# Nanobody mutations at a strand-and-loop site on Rap guanine nucleotide exchange factor 6

A phenylalanine on a strand offered its ring as the main packing surface of this site on the target, Rap guanine nucleotide exchange factor 6 from Protostomia. All structures and outcomes below are computed predictions, plausible but untested by experiment.

Target sequence, possibly a single domain: MARASERHFLHCLKKHIPQRTADDLDIIYAYLRGLEALSSLREPALRAICKNVRYEFHDANDILYCRGEISSCWYILLTGSVFIDGSMFLPRSSFGKRTAGCARRPNECLILEPSEMIVVSL

Starting nanobody: QVQLVESGGGLVQAGGSLRLSCAASGFVLKILLMGWYRQAPGKQRELVAAILSSGKIVYADFVEGRFTISRGNAKNTVYLQMNSLSVEDTAVYYCATVLIDLGGLEGMYWGQGTQVTVSS

Predicted structure:
Amino acid sequence: MARASERHFLHCLKKHIPQRTADDLDIIYAYLRGLEALSSLREPALRAICKNVRYEFHDANDILYCRGEISSCWYILLTGSVFIDGSMFLPRSSFGKRTAGCARRPNECLILEPSEMIVVSL
Amino acid sequence: QVQLVESGGGLVQAGGSLRLSCAASGFVLKILLMGWYRQAPGKQRELVAAILSSGKIVYADFVEGRFTISRGNAKNTVYLQMNSLSVEDTAVYYCATVLIDLGGLEGMYWGQGTQVTVSS
């Protein structure tokens, strides 16, 4: 059951955003609601996230973002690993959130292995 | 130019042990992470174990306490002690590092790999 739910979630998440139906958004919401990284959000905020949340894949040794780049999104790692400012981030971890008063990335993000992630727009 | 040299791979029977070694050579400003990845035929390369410059150690879940990563006296050397090997551990094992080169550029570097084959 959880496996089928996750496959269905990924199918909906990978759709081109304008093609997401109300049913697609409900499936995305049901999955995201279970993630600890999003657990503090009230339902209206989480539903707003579902409208623009997306999937990305990146290969090993890619630079996901550079130091000084304007921060327009943050991430939840699904598979793989990334390295930021001396720390390694593993699946289910979140990263890349803005710090108060800073609109720019303080550090680069290096992709350590082929990685899949949820991308949350600000 | 940074080079990673692995050694210690080979053929071993199931239940057996191997110790992999890796040394980084060349001019670097700082080593941020050293570790081991593996790639079995037809599969993607996956993390096995890493040790960060802070000394923090990370293991993949499939290791299940069977492997131990350690750093040598020279901080440019890393070891992987592999115990209780099974056929599923058969793969090419790659040493990997994240480092800052003399130009100040952070990057990930890979060794050529060493074959580990576990026979039943």

Numbering is sequential along each chain rather than by an antibody scheme. Initially, binder residues L32 and L33 (CDR1), L52 (CDR2) and V98 (CDR3) gathered around target F83, while binder L47 and V58 lay against target M88.

## E106A/G107E

In CDR3, E106 lay against the like-charged target E108, and G107 grazed target N61 and L110. Predicted affinity was essentially unchanged by E106A/G107E. The mutant could not be placed reliably, but moving the negative charge along by one residue may have left any repulsion intact.

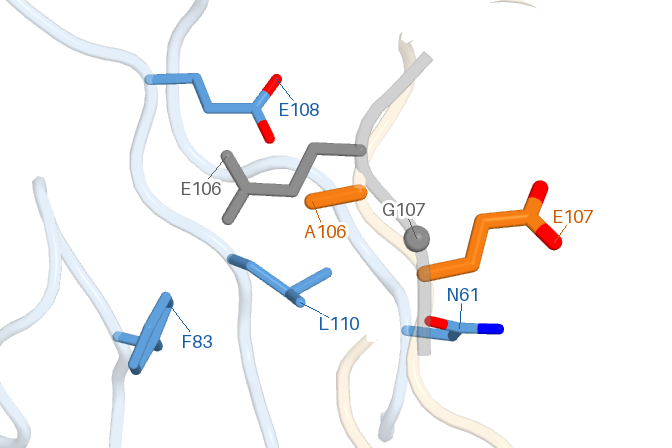
E106A/G107E, with old side chains in gray, new ones in orange, and target N61, F83, E108 and L110 in blue. Only one of the repeated predictions is pictured each time, with dashes for its possible hydrogen bonds; the text counts only contacts that most of the models share.

## L32V/G107L

L32V shortened a side chain resting on target F83, while G107L enlarged the glycine near target N61 and L110. The mutant was predicted to bind more weakly. Its pose was uncertain, and either lost packing or a less flexible CDR3 could have been responsible.

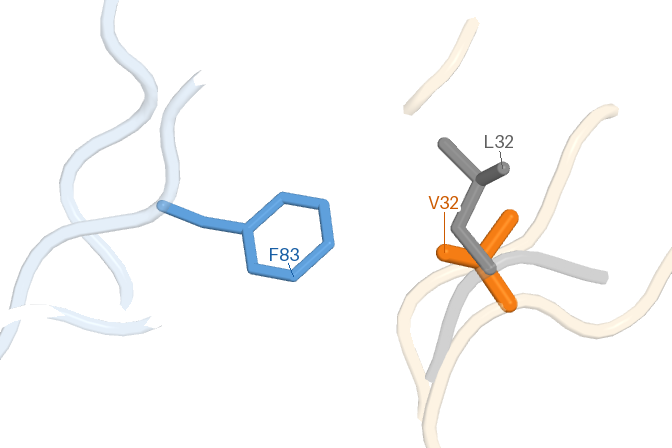
L32V beside target F83.

## V98I/M108I

Two CDR3 residues became isoleucine: V98, which touched target F83 and L110, and M108, which touched target L112 and made a backbone hydrogen bond to target N61. The predicted effect was neutral. No dependable pose emerged to show how these conservative replacements fitted.

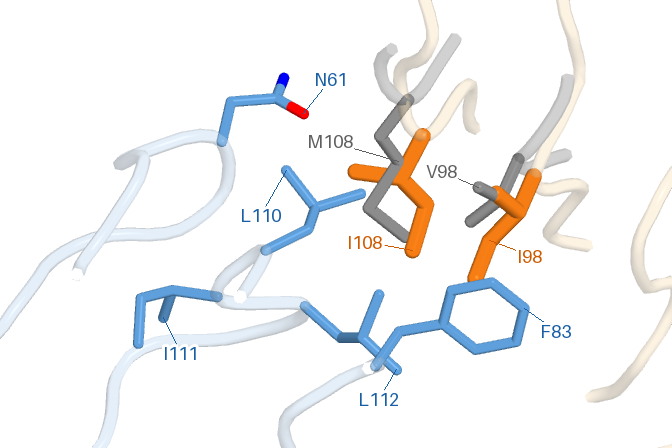
V98I/M108I with target N61, F83, L110, I111 and L112.

## A50V/L52Y

This pair added bulk to CDR2, where A50 brushed target M88 and L52 rested on target F83. Predicted affinity fell. Crowding was a possible cause, although the mutant's placement was too uncertain to show it.

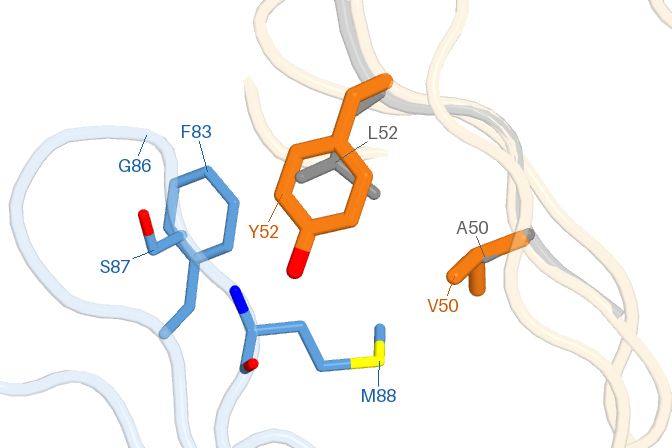
A50V/L52Y laid onto the earlier design's pose, with target F83, G86, S87 and M88.

## G103D/L105E

Acidic residues replaced G103 and L105 in CDR3, neither of which touched the target consistently. The mutant was about level with the running best by the score. Its binding geometry was unresolved, but both positions may have remained exposed to solvent.

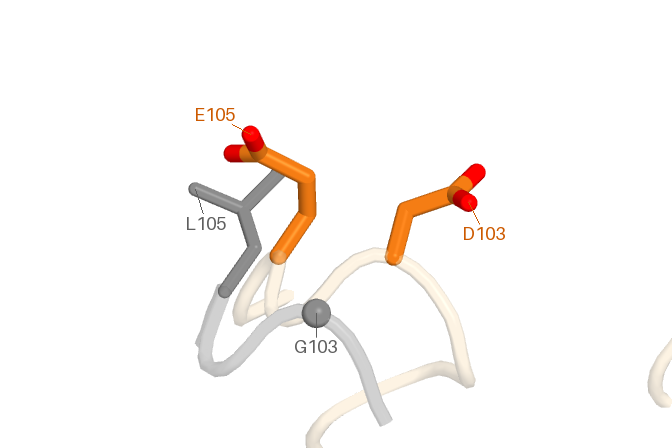
G103D/L105E, with no target residue near enough to be drawn.

## L33Y/E106R

L33, against target F83, became tyrosine, and E106, beside target E108, became arginine. The predicted effect was negative. No reliable pose was obtained. Arginine would ordinarily suit an acidic neighbour, so the bulky tyrosine was a suspect, but neither mutation was tested alone.

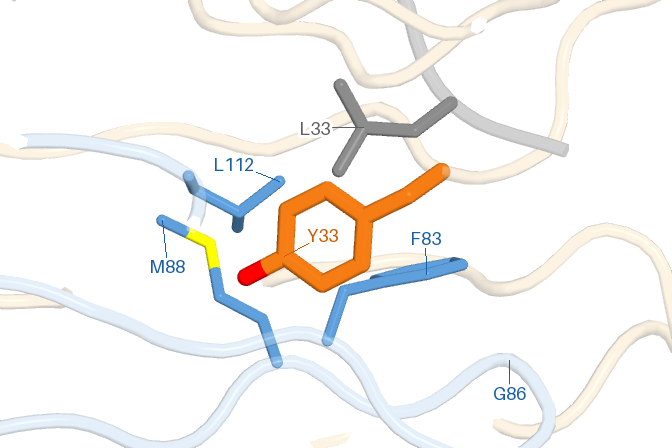
L33Y among target F83, G86, M88 and L112.

## V58N

V58 in CDR2, which lay against target M88 and L90, became a polar asparagine. Predicted affinity hardly moved. N58 kept the contact with L90 but lost that with M88, suggesting that hydrophobic packing from this position contributed little.

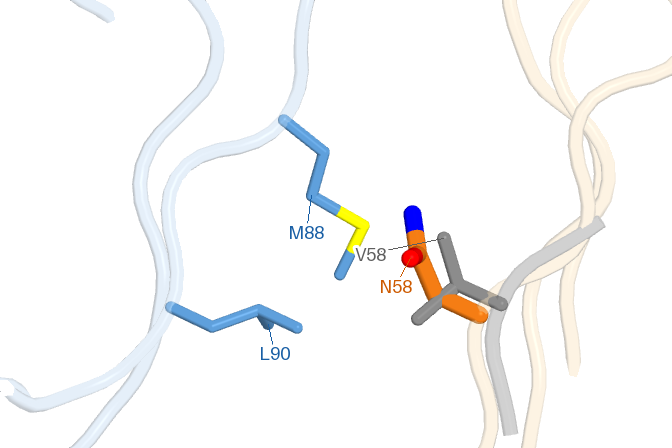
V58N beside target M88 and L90.

## L52F/V98I

Both mutations enlarged residues touching target F83, of which V98 also reached target L110. The mutant was inferior by the score, leaving the starting design as the running best. Its pose was unsettled. Together with A50V/L52Y, it hinted that aromatic rings fitted poorly at binder position 52, though both mutants carried a second change.

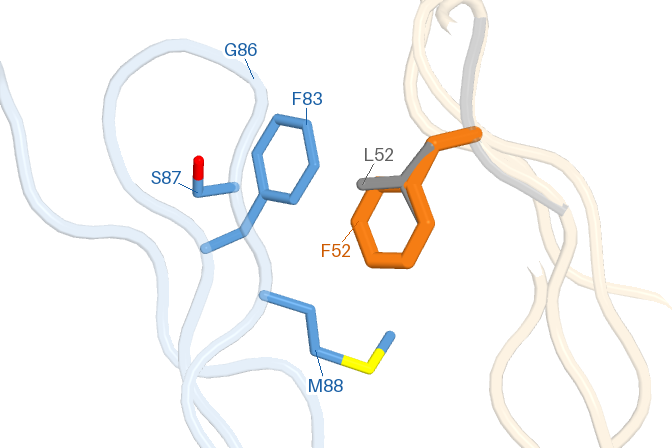
L52F superimposed on the earlier design's pose, with target F83, G86, S87 and M88.

## I100R/M108I

In CDR3, arginine replaced I100, which had no stable target contact, and isoleucine replaced M108, which engaged target N61 and L112. Predicted affinity rose sharply, and both mutations were carried forward.

I108 retained the backbone hydrogen bond to N61 and the packing against L112. R100 found no steady partner, and binder V98 lost its contact with target L110, so the contacts did not explain the gain. M108I had been neutral alongside V98I, which pointed tentatively to R100, perhaps through a more favorable charge for a site containing acidic residues.

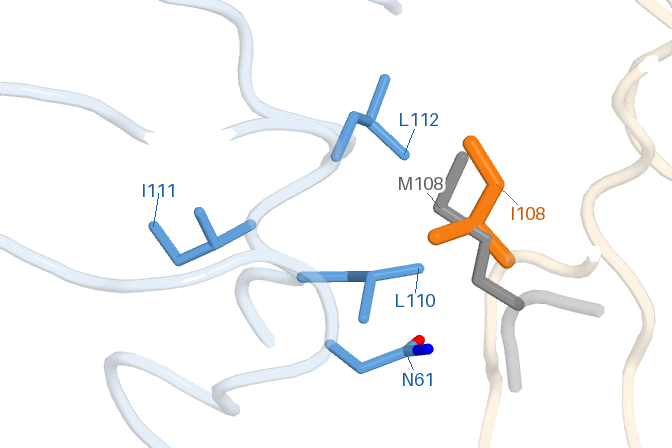
M108I with target N61, L110, I111 and L112.

## L52E

Glutamate replaced L52, which in the running best only skimmed target F83, G86, S87 and M88. This mutant was predicted to bind more tightly and became the running best.

E52 packed against S87 and formed a hydrogen bond to the backbone of M88, while binder L33 and A50 also gained packing on M88. A carboxylate can accept a hydrogen bond from a strand's exposed backbone amide, which leucine cannot do. That bond probably helped seat the neighbouring nonpolar residues.

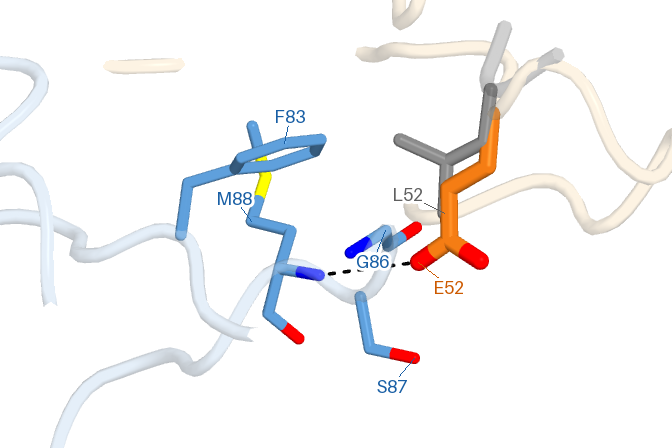
L52E with target F83, G86, S87 and M88.

## L32V/Y59F

L32V trimmed a residue on target F83, and Y59F removed the hydroxyl from a CDR2 tyrosine that scarcely reached target L90. There was no appreciable predicted effect, and neither mutation was kept. V32 still met F83 and F59 remained marginal, consistent with a largely undisturbed interface.

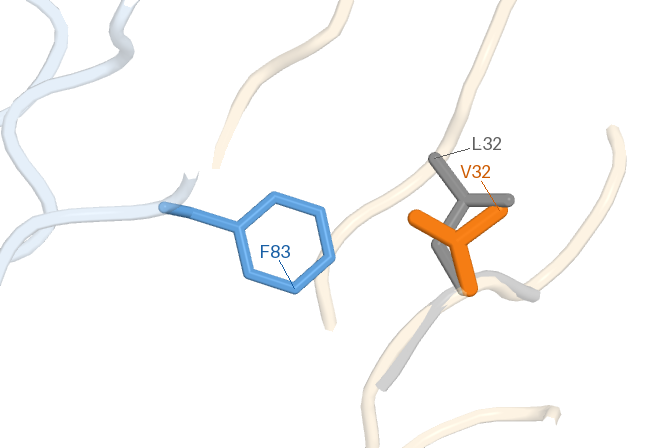
L32V next to target F83.

## V58L

V58, in contact with target M88 and L90, was lengthened to leucine. By the score, the mutant roughly tied with the running best, which was retained. L58 touched the same residues, so the extra carbon apparently added little.

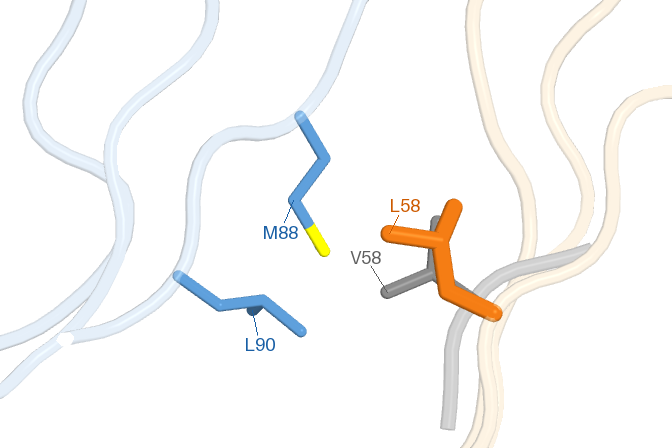
V58L beside target M88 and L90.

## L32I/A50V

Beta-branched residues replaced L32, on target F83, and A50, now against target M88. The mutant was predicted to bind far more weakly and could not be positioned with confidence. Position 32 had tolerated valine alongside Y59F, whereas both mutants containing A50V lost ground. Too little room at position 50 was therefore the likelier, though unproven, explanation.

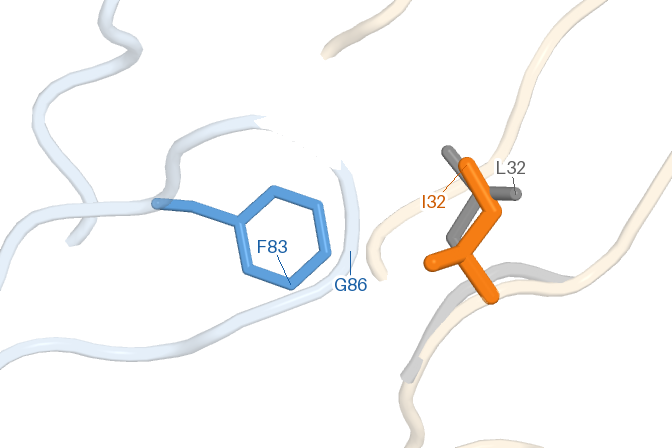
L32I with target F83 and G86.

## E52Q/E106K

E52Q neutralized the residue engaging target S87 and the M88 backbone, and E106K reversed the charge near target E108. Predicted affinity declined.

Q52 kept the hydrogen bond but lost the packing on S87, and K106 had no lasting contact. New packing by binder V98 on target L110, and by binder L105 on target E108 and L110, evidently did not compensate. Either mutation could have caused the loss.

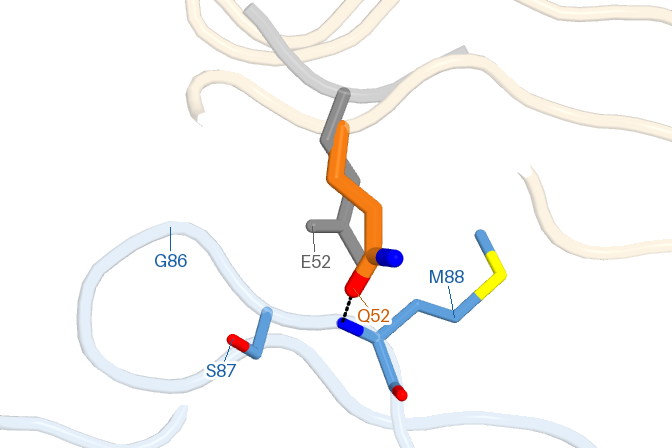
E52Q with target G86, S87 and M88.

## L33I/Y59R

L33, which lay across target F83 and M88, became isoleucine, and Y59, at the fringe of target L90, became arginine. The pair was inferior to the running best by the score. Both new residues kept the same partners, leaving the decline unexplained by contacts.

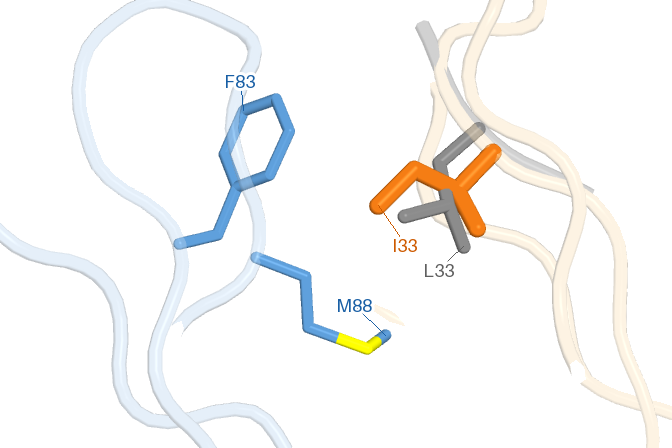
L33I beside target F83 and M88.

## V58N/E106F

Asparagine replaced V58, on target M88 and L90, and phenylalanine replaced E106, near the like charge of target E108. The predicted effect was positive, and both mutations joined the running best.

F106 packed against target I63, E108 and L110, while N58 kept only M88. Binder V98 regained target L110, and binder R100 formed a salt bridge with target E108. The ring plausibly covered nonpolar surface while removing a charge that had competed for R100. V58N alone had been neutral in the starting design, suggesting a larger role for E106F, although that mutation was not isolated.

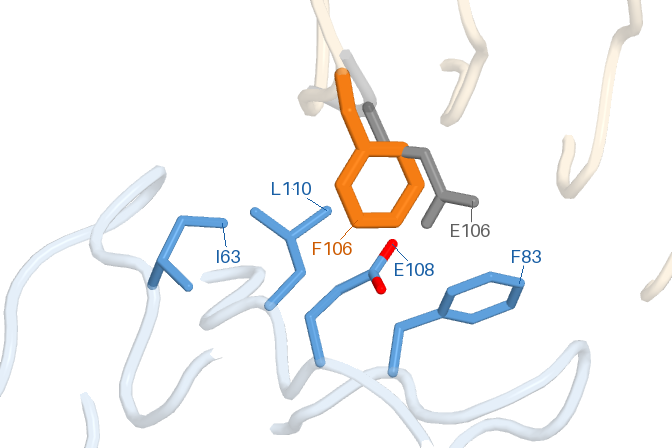
E106F among target I63, F83, E108 and L110.

## L33I/E52T

L33I reshaped the residue on target F83 and M88, and E52T shortened the one reaching target S87 and the M88 backbone. Predicted affinity fell steeply, and the mutant was set aside. No trustworthy pose remained. Threonine may have been too short to reach the backbone, and L33I, already part of an inferior mutant, may have added to the loss.

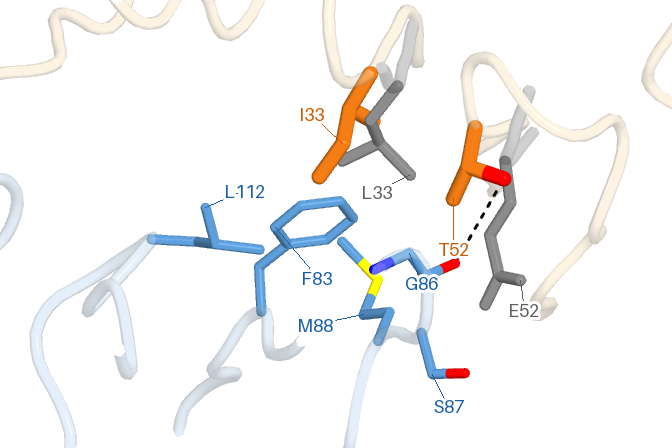
L33I/E52T with target F83, G86, S87, M88 and L112.

## L52E/V58N/I100R/E106F/M108I

The best design overall combined these five mutations. It was predicted to bind far more tightly than the starting nanobody, and its interface was modelled with confidence.

Final sequence: QVQLVESGGGLVQAGGSLRLSCAASGFVLKILLMGWYRQAPGKQRELVAAIESSGKINYADFVEGRFTISRGNAKNTVYLQMNSLSVEDTAVYYCATVLRDLGGLFGIYWGQGTQVTVSS

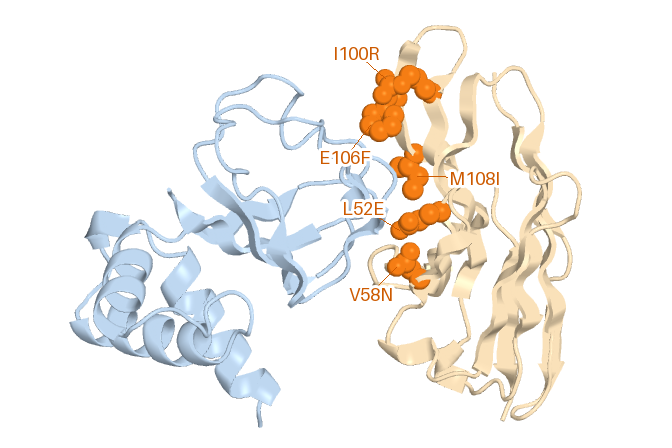
The whole final complex, with the target in pale blue, the binder in pale orange and the side chains that differ from the start as orange spheres.

The predictions favored compact nonpolar packing around target F83 and M88, supplied by binder L32, L33, L47, A50 and V98. Beside this core, they favored glutamate at binder position 52, long enough to lie against target S87 and hydrogen-bond to the M88 backbone. The framework extended the interface: Y37 hydrogen-bonded to target S81 and touched E113, L47 made a backbone hydrogen bond to target E113, and Q44 met target P114.

In CDR3, the favored combination was an aromatic ring at 106 over target I63 and L110, arginine at 100 paired with target E108, and an aliphatic residue at 108 on target L112, with a backbone hydrogen bond to target N61. Binder position 58 was permissive, accepting valine, leucine or asparagine. On the less certain evidence of paired mutations, the predictions disfavored valine at binder position 50, replacement of L33, aromatic residues or threonine at 52, and a simple reversal of charge at 106.